Editing a nanobody against a DUF2262 domain-containing protein

The surface this nanobody covers is a set of strands on a DUF2262 domain-containing protein from Stomatobaculum, including the C-terminal strand, together with nearby loops and the end of a helix. It mixes hydrophobic side chains with exposed backbone and acidic groups. Every structure and outcome here is a computed prediction, untested by experiment.

Target sequence: MRKLRWNEVCVLWNGEAFNCGTRLCCKTAHAGQMLNLSRDGGSGEEPPSRDALFWKRLKEELPELDLKARAVLQNAFPGERIAALPLTELALDQGESYGAFSLGYDAGDTPAGRLYLFVAFDEAFRPVPEPICEVC

Starting nanobody: QVQLQESGGGLVQSGGSLRLSCAASRNISDFAQMGWYRQAPGNQRELVASIFINDMTIYVDSVKGRFTISRDIAENTVYLQMNSLNPEDTAVYYCKGREAGRHRAPVYWGKGTQVTVSS

Co-folded model of the target and the binder:
């Protein structure tokens, strides 16, 4: 299967490609809200990505994956209103603990910066039960 | 370079308690997430508890209600209070820290401390 270039992924997802630092990004929509797709852009030539079947499956299953990720977060944080957190990121190439891809949720501002919660998924599209925290 | 040093492990009877400490060589408020993980012989390292920069906490189901993670920023230390210990809790316990930041933020591990729970 031919690996898709980033612009081809963005077309498939009806999004707009752009660069954000060293990452390739794509603004699209999910459930009426902005979703940023991203992957490693490398330091020169665009690295190989996934094939069209992977990207098509990911797009088609995204509503179910979103529910699975929120179930992981709700189980981890039973007192939090996880349903209220917007899904804002779908990211690849974030490192070993982030799995094959991850879904990121905007958890709002804190004194240390803006908090994001991520749920990783493996190559079989199964969620990893330990959430990841990023702060910027 | 960040160093994480665990202490407080040891031998304890079933039903007993221990408190683990993880002293960090720099300000722990610089970490987005810190946690305790454990590894028994022949098993993979597994999450026990994590604490986030905003003090939210998570626990694996097998320790909920028995273990409490906390941190003391002034002492640069993360704690794991372990109560109602049973032999299945026997493992090497590791401290982990993930720096604040986006994408591939550095992760550090301690060297581990042994906890042994006898019947």
């Amino acid at each position: 299967m031919r690996k898709l270039r980033w612009n081809e992924v963005c077309v498939l997802w009806n999004g707009e490609a752009f660069n954000c630092g060293t990452r390739l990004c794509c603004k699209t929509a999910h459930a009426g809200q902005m979703l940023n797709l991203s992957r490693d852009g490398g330091s020169g030539e665009e690295p190989p990505s996934r094939d069209a079947l992977f990207w098509k499956r990911l797009k088609e299953e995204l509503p179910e994956l979103d529910l699975k990720a929120r179930a992981v977060l709700q189980n981890a944080f039973p007192g939090e209103r996880i349903a209220a957190l917007p899904l804002t990121e779908l990211a690849l190439d974030q490192g070993e603990s982030y799995g094959a891809f991850s879904l990121g949720y905007d958890a709002g501002d804190t004194p240390a910066g803006r908090l994001y919660l991520f749920v990783a998924f493996d190559e079989a599209f199964r969620p990893v039960p330990e959430p990841i925290c990023e702060v910027c | 370079q960040v160093q994480l040093q665990e202490s407080g492990g040891g031998l304890v009877q079933s039903g007993g308690s221990l408190r683990l400490s993880c002293a960090a060589s720099r300000n722990i408020s610089d970490f987005a997430q810190m946690g305790w993980y454990r590894q028994a012989p022949g098993n993979q390292r597994e999450l026990v508890a994590s604490i986030f920069i905003n003090d939210m906490t998570i626990y694996v189901d097998s320790v909920k209600g028995r273990f409490t993670i906390s941190r003391d920023i002034a002492e640069n230390t993360v704690y794991l209070q372990m109560n109602s210990l049973n032999p299945e809790d026997t493992a090497v316990y590791y401290c982990k820290g993930r720096e604040a930041g986006r994408h591939r933020a550095p992760v550090y591990w301690g060297k581990g401390t042994q906890v042994t729970v006898s019947s």

Residues are numbered sequentially along each chain, without an antibody numbering scheme. At the start, the binder's CDR1 sits against target Cys133, CDR2 lies over target Phe77, and CDR3 runs beside target Glu134 and Val135. Each mutant is built from, and compared with, the current lead, initially the starting nanobody.

The first mutant has valine in place of Ile58 in CDR2 and lysine in place of Arg102 in CDR3. Per the model, binding moves downward. Val58 keeps isoleucine's contacts with target Ala76 and Phe77 and adds Pro131. Arg102 forms salt bridges with target Glu89 and Glu134 and rests against Tyr116 and Cys136, whereas lysine retains only Cys136. That loss is the likelier cause, suggesting that positive charge alone cannot replace arginine's broad guanidinium group.

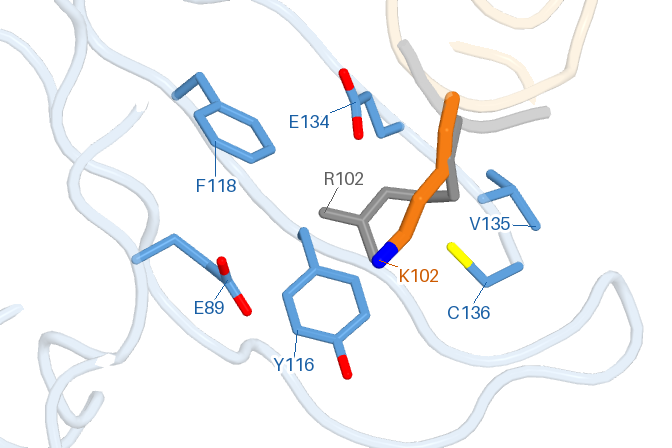
Lysine in place of Arg102 near target Glu89, Tyr116 and Glu134, with the old side chain gray, the new one orange and target residues blue. The close-ups each come from a single predicted structure, whose polar contacts are dashed; some don't hold up in repeat predictions, and the text doesn't count them.

Arginine in place of Ser50 in CDR2, with phenylalanine in place of Arg98 in CDR3, is predicted to weaken binding greatly. In the lead, Ser50 just grazes target Glu130, while Arg98 hydrogen-bonds to target Ser97 and leans on Ile132. The mutant cannot be placed reliably, so its contacts are unknown. Crowding at position 50 and a lost hydrogen bond at 98 are both plausible.

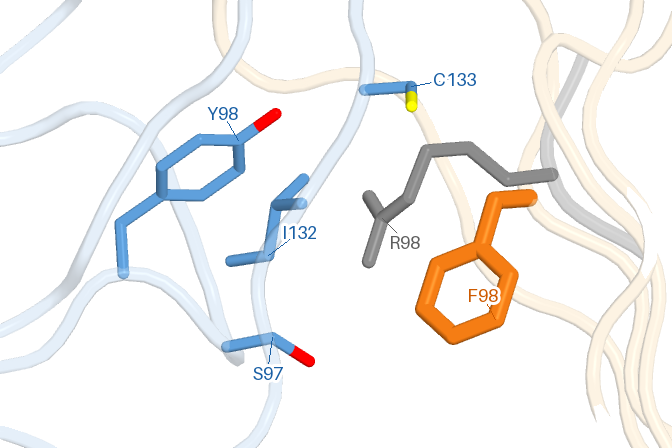
Phenylalanine in place of Arg98, with target Ser97, Tyr98, Ile132 and Cys133.

For aspartate in place of Gly101 and serine in place of His103, both in CDR3, the model reports severely impaired binding. Gly101 pairs backbone to backbone with target Val135, and His103 touches target Arg23 and hydrogen-bonds to Gln94. No trustworthy binding geometry emerges. Aspartate may disturb the backbone pairing and bring negative charge near target Glu134, while serine may be too short to stand in for histidine.

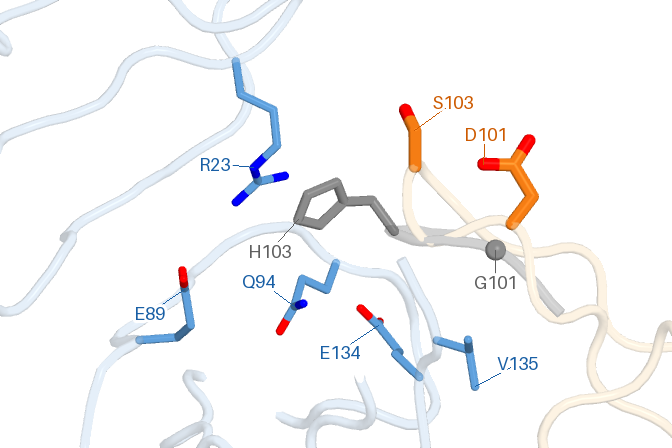
Aspartate in place of Gly101 and serine in place of His103, with target Arg23, Gln94, Glu134 and Val135.

With tyrosine in place of Phe52 in CDR2 and histidine in place of Arg102, modelled binding falls. Tyr52 keeps the ring's contacts with target Phe77 and Cys133, trades Leu117 for Pro131, and hydrogen-bonds to the Pro131 backbone. His102, like lysine, holds only target Cys136. The missing salt bridges probably outweigh anything the tyrosine adds.

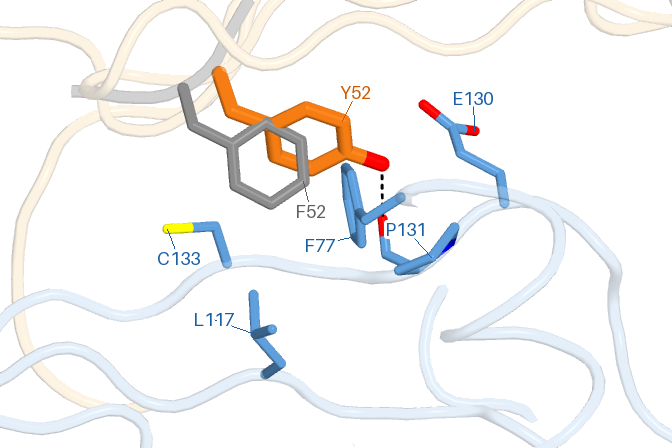
Tyrosine in place of Phe52, with target Phe77, Leu117, Pro131 and Cys133.

Glutamate in place of Ser50 and glycine in place of Thr57, both in CDR2, are expected to weaken binding sharply. The original residues only skim the target, Ser50 at Glu130 and Thr57 at Ala76 and Phe77, and the model finds no dependable arrangement for the mutant. Glutamate could repel target Glu130, and glycine could loosen the strand that supports CDR2.

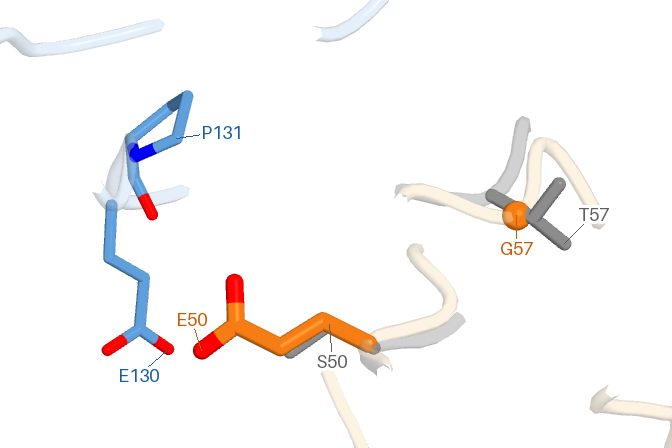
Glutamate in place of Ser50 and glycine in place of Thr57, overlaid on the lead's pose near target Glu130 and Pro131.

The prediction for leucine in place of Arg98 and glutamate in place of Arg102 is heavily impaired binding. Again the placement is too uncertain to read. Leucine's side chain cannot make the hydrogen bond to target Ser97, and glutamate would put a negative charge where arginine bridges target Glu89 and Glu134, so either edit could be responsible.

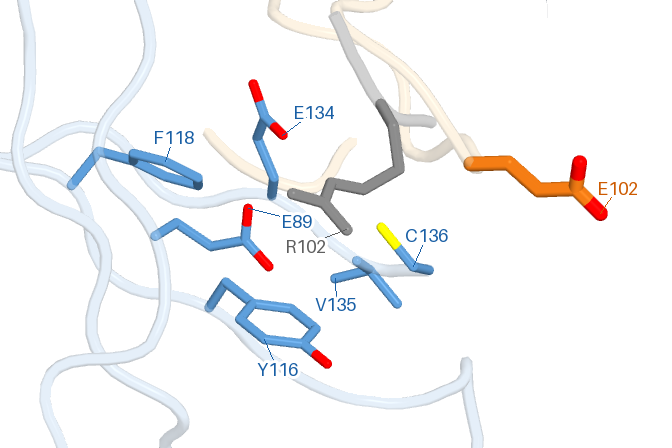
Glutamate in place of Arg102, with target Glu89, Tyr116, Glu134 and Cys136.

Given tyrosine in place of Phe52 and tyrosine in place of Ile58, computed binding moves upward. Tyr52 again hydrogen-bonds to the backbone of target Pro131, this time with Arg102 intact. Tyr58 keeps target Ala76 and exchanges Phe77 for Glu130. Adding a hydrogen bond while keeping an aromatic ring at 52 is a reasonable explanation, although the two edits cannot be separated. Both carry forward in the new lead.

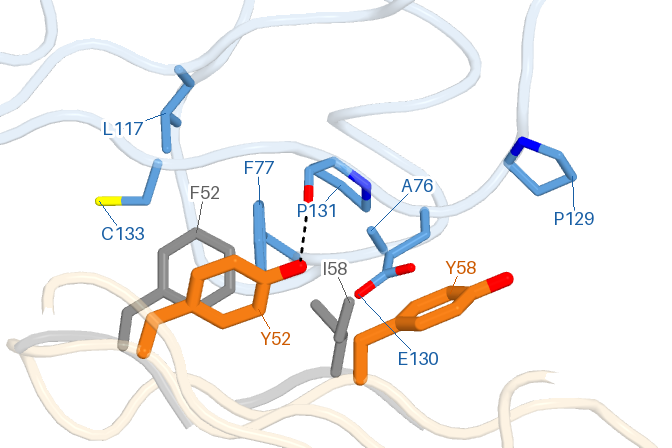
Tyrosines in place of Phe52 and Ile58, with target Ala76, Phe77, Glu130, Pro131 and Cys133.

Leucine in place of Tyr52, with isoleucine in place of Val107 in CDR3, weakens predicted binding. Leucine still meets target Phe77 and Cys133 but loses Pro131, including the hydrogen bond. Ile107 merely brushes target Ser97, where valine has no steady contact. In CDR1, Ala32 and Gln33 gain contacts along the C-terminal strand, but Gln33 loses a hydrogen bond to target Glu130. Hydrophobic contact alone seems insufficient at 52.

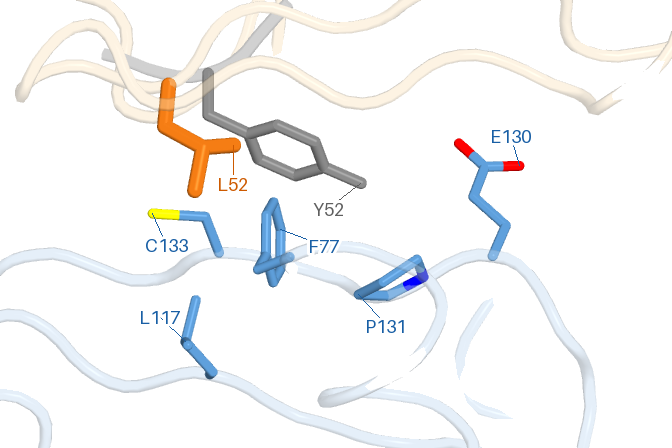
Leucine in place of Tyr52, with target Phe77, Pro131 and Cys133.

For lysine in place of Ala100 in CDR3 and isoleucine in place of His103, the model returns impaired binding. Lys100 grazes target Ala112 as well as the Val135 that alanine skims. Ile103 preserves the backbone hydrogen bond that His103 makes to target Glu134 in this lead, and adds contact with Arg23. These contacts do not explain the decline.

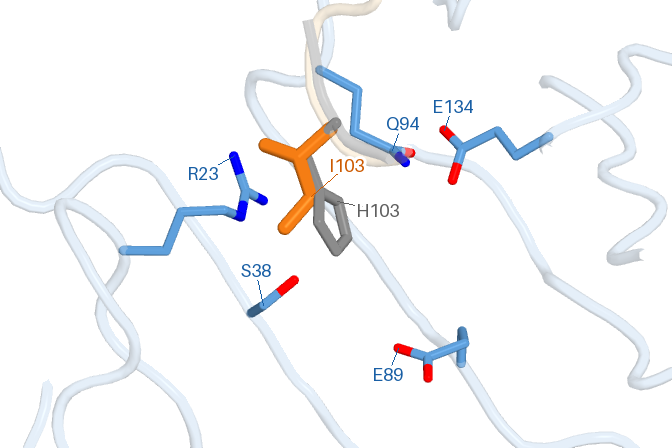
Isoleucine in place of His103, with target Arg23, Gln94 and Glu134.

After methionine in place of Tyr58 and lysine in place of Ala100, binding rises in the model. The flexible methionine stays against target Ala76 and swaps Glu130 for the nonpolar Pro131, while binder Gln33 gains contact with target Ile132. Lys100 again touches only lightly. Its presence in both mutants suggests that the previous decline came from replacing His103, but does not show that lysine itself helps. Met58 and Lys100 join the current lead.

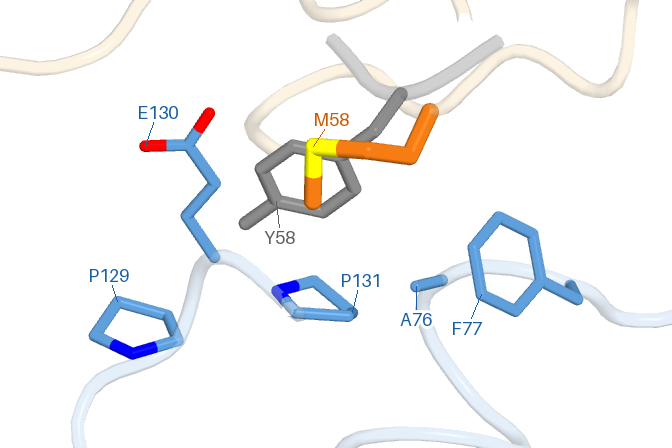
Methionine in place of Tyr58, with target Ala76, Glu130 and Pro131.

Glycine in place of Tyr52 and tyrosine in place of Arg102 are predicted to weaken binding drastically. No credible complex results. Glycine removes the ring lying against target Phe77, Pro131 and Cys133, and tyrosine lacks the charge to pair with target Glu89 and Glu134, so the mutant probably loses anchors in both CDR2 and CDR3.

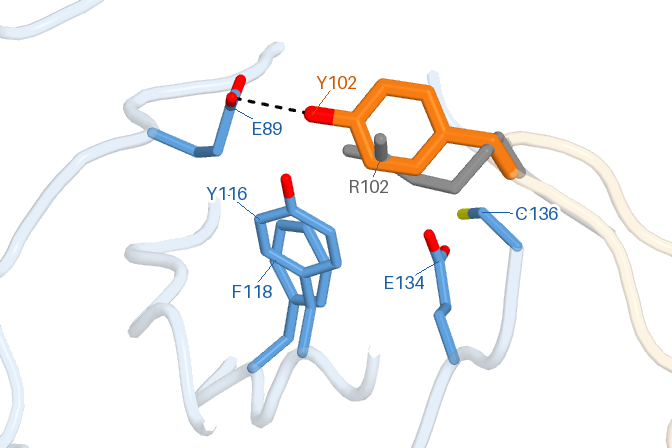
Tyrosine in place of Arg102, with target Glu89, Tyr116, Glu134 and Cys136.

Model output for tyrosine in place of Arg98 and methionine in place of Gly101 shows impaired binding. The new tyrosine keeps target Ile132 and hydrogen-bonds to Glu130, but loses arginine's hydrogen bond to Ser97 and its contact with the target's own Tyr98. Met101 gives up the backbone pairing with target Val135 and hardly reaches Glu134. Binder His103 and Arg104 also lose hydrogen bonds to target Gln94 and Asp93, which suggests a wider shift of CDR3.

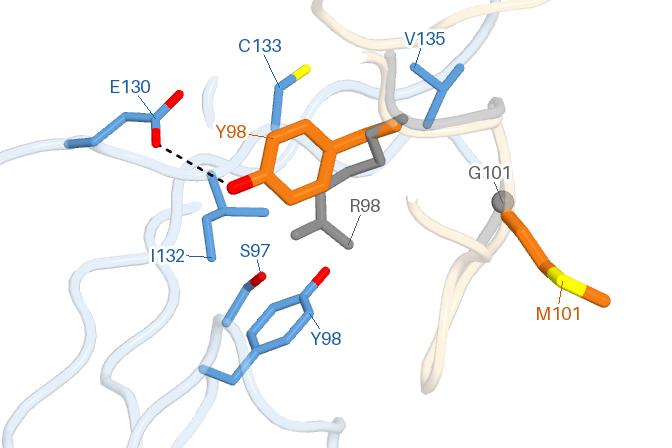
Tyrosine in place of Arg98 and methionine in place of Gly101, with target Ser97, Glu130, Ile132 and Val135.

With valine in place of Lys100 and proline in place of Gly101, predicted binding moves downward. Val100 just skims target Val135, losing lysine's light touch on Ala112. Pro101 rests against target Glu134, but the backbone pairing with Val135 disappears, and binder Arg102 loses some contact with Glu134. Proline has no amide hydrogen and restricts the backbone. Since methionine loses the same pairing, glycine's small size and flexibility probably matter here.

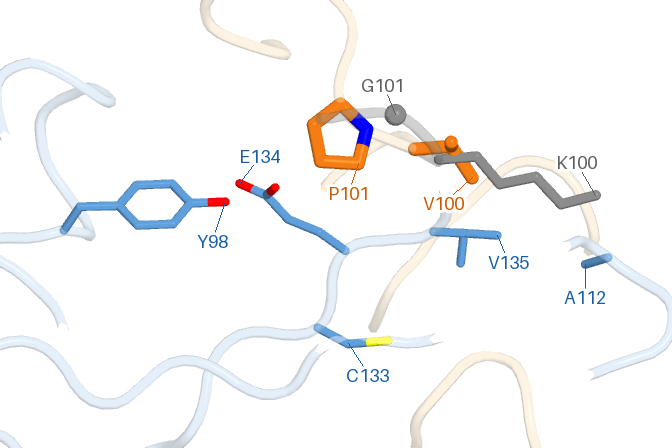
Valine in place of Lys100 and proline in place of Gly101, with target Ala112, Glu134 and Val135.

Asparagine in place of Ser50 and tryptophan in place of Met56, both in CDR2, strengthen modelled binding. Asn50 maintains the hydrogen bond that serine makes to target Glu130 in this lead. Trp56 keeps target Phe77 and Glu80, and its larger ring also reaches Leu117. Binder Arg98 gains hydrogen bonds to target Tyr98 and the Cys133 backbone, plus a salt bridge with Glu134, while binder Gln33 and Met58 shed some contacts. Fuller hydrophobic coverage and a better-seated Arg98 may both contribute. Both edits pass into the current lead.

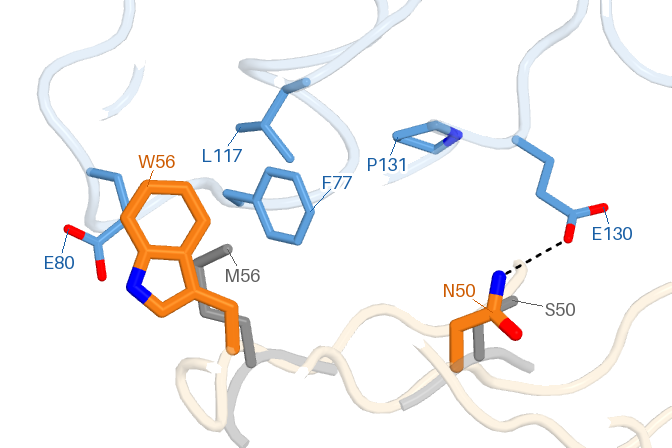
Asparagine in place of Ser50 and tryptophan in place of Met56, with target Phe77, Glu80, Leu117 and Glu130.

For asparagine in place of Tyr52 and asparagine in place of Thr57, the computed result is greatly impaired binding. Asn52 holds only target Cys133, losing Phe77, Pro131 and the backbone hydrogen bond. Asn57 brushes target Ala76 and Phe77 just as threonine does. CDR1 contacts shift, and binder Arg98 loses its bonds to target Cys133 and Glu134. Removal of the ring is the likelier cause, consistent with the leucine and glycine mutants.

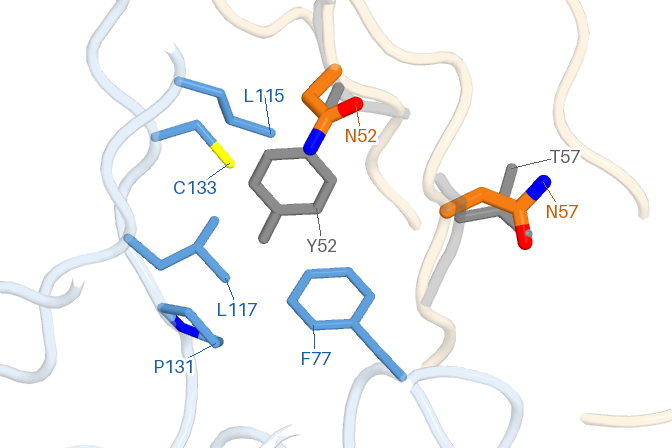
Asparagines in place of Tyr52 and Thr57, with target Phe77, Pro131 and Cys133.

The best design overall carries Asn50, Tyr52, Trp56, Met58 and Lys100. It is predicted to bind far better than the starting nanobody, with a confidently modelled interface.

Final sequence: QVQLQESGGGLVQSGGSLRLSCAASRNISDFAQMGWYRQAPGNQRELVANIYINDWTMYVDSVKGRFTISRDIAENTVYLQMNSLNPEDTAVYYCKGREKGRHRAPVYWGKGTQVTVSS

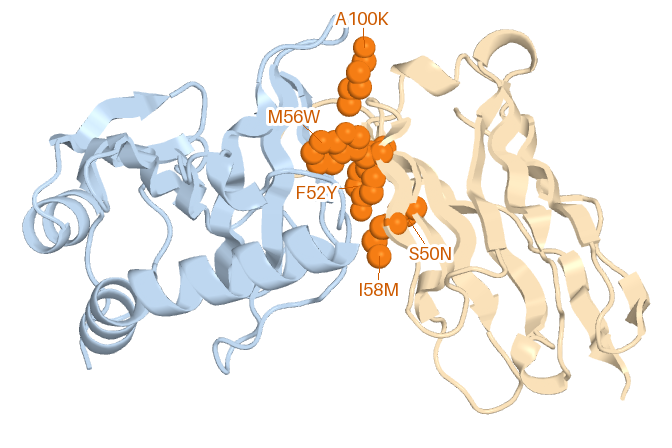
The final complex, with the target pale blue, the binder pale orange and side chains that differ from the start as orange spheres.

Because the edits come in pairs, preferences at single positions remain inferences. In CDR2, the predictions favor covering the target's Phe77 patch with large side chains: a tyrosine at binder position 52 that also hydrogen-bonds to the Pro131 backbone, tryptophan at 56 reaching Leu117, and methionine at 58 beside Ala76. Position 50 suits a small, neutral hydrogen-bonding partner for target Glu130, a residue that binder Tyr37 also engages, while binder Gln33 holds the neighboring backbone.

In CDR3, the predictions favor arginine at 102 for target Glu89 and Glu134, arginine at 98 for target Tyr98, Cys133 and Glu134, glycine at 101 for backbone pairing with target Val135 and, more tentatively, histidine at 103. They argue against charged residues at 50, nonaromatic residues at 52, any of the tested side chains at 101, and replacing either of those arginines, even with lysine at 102.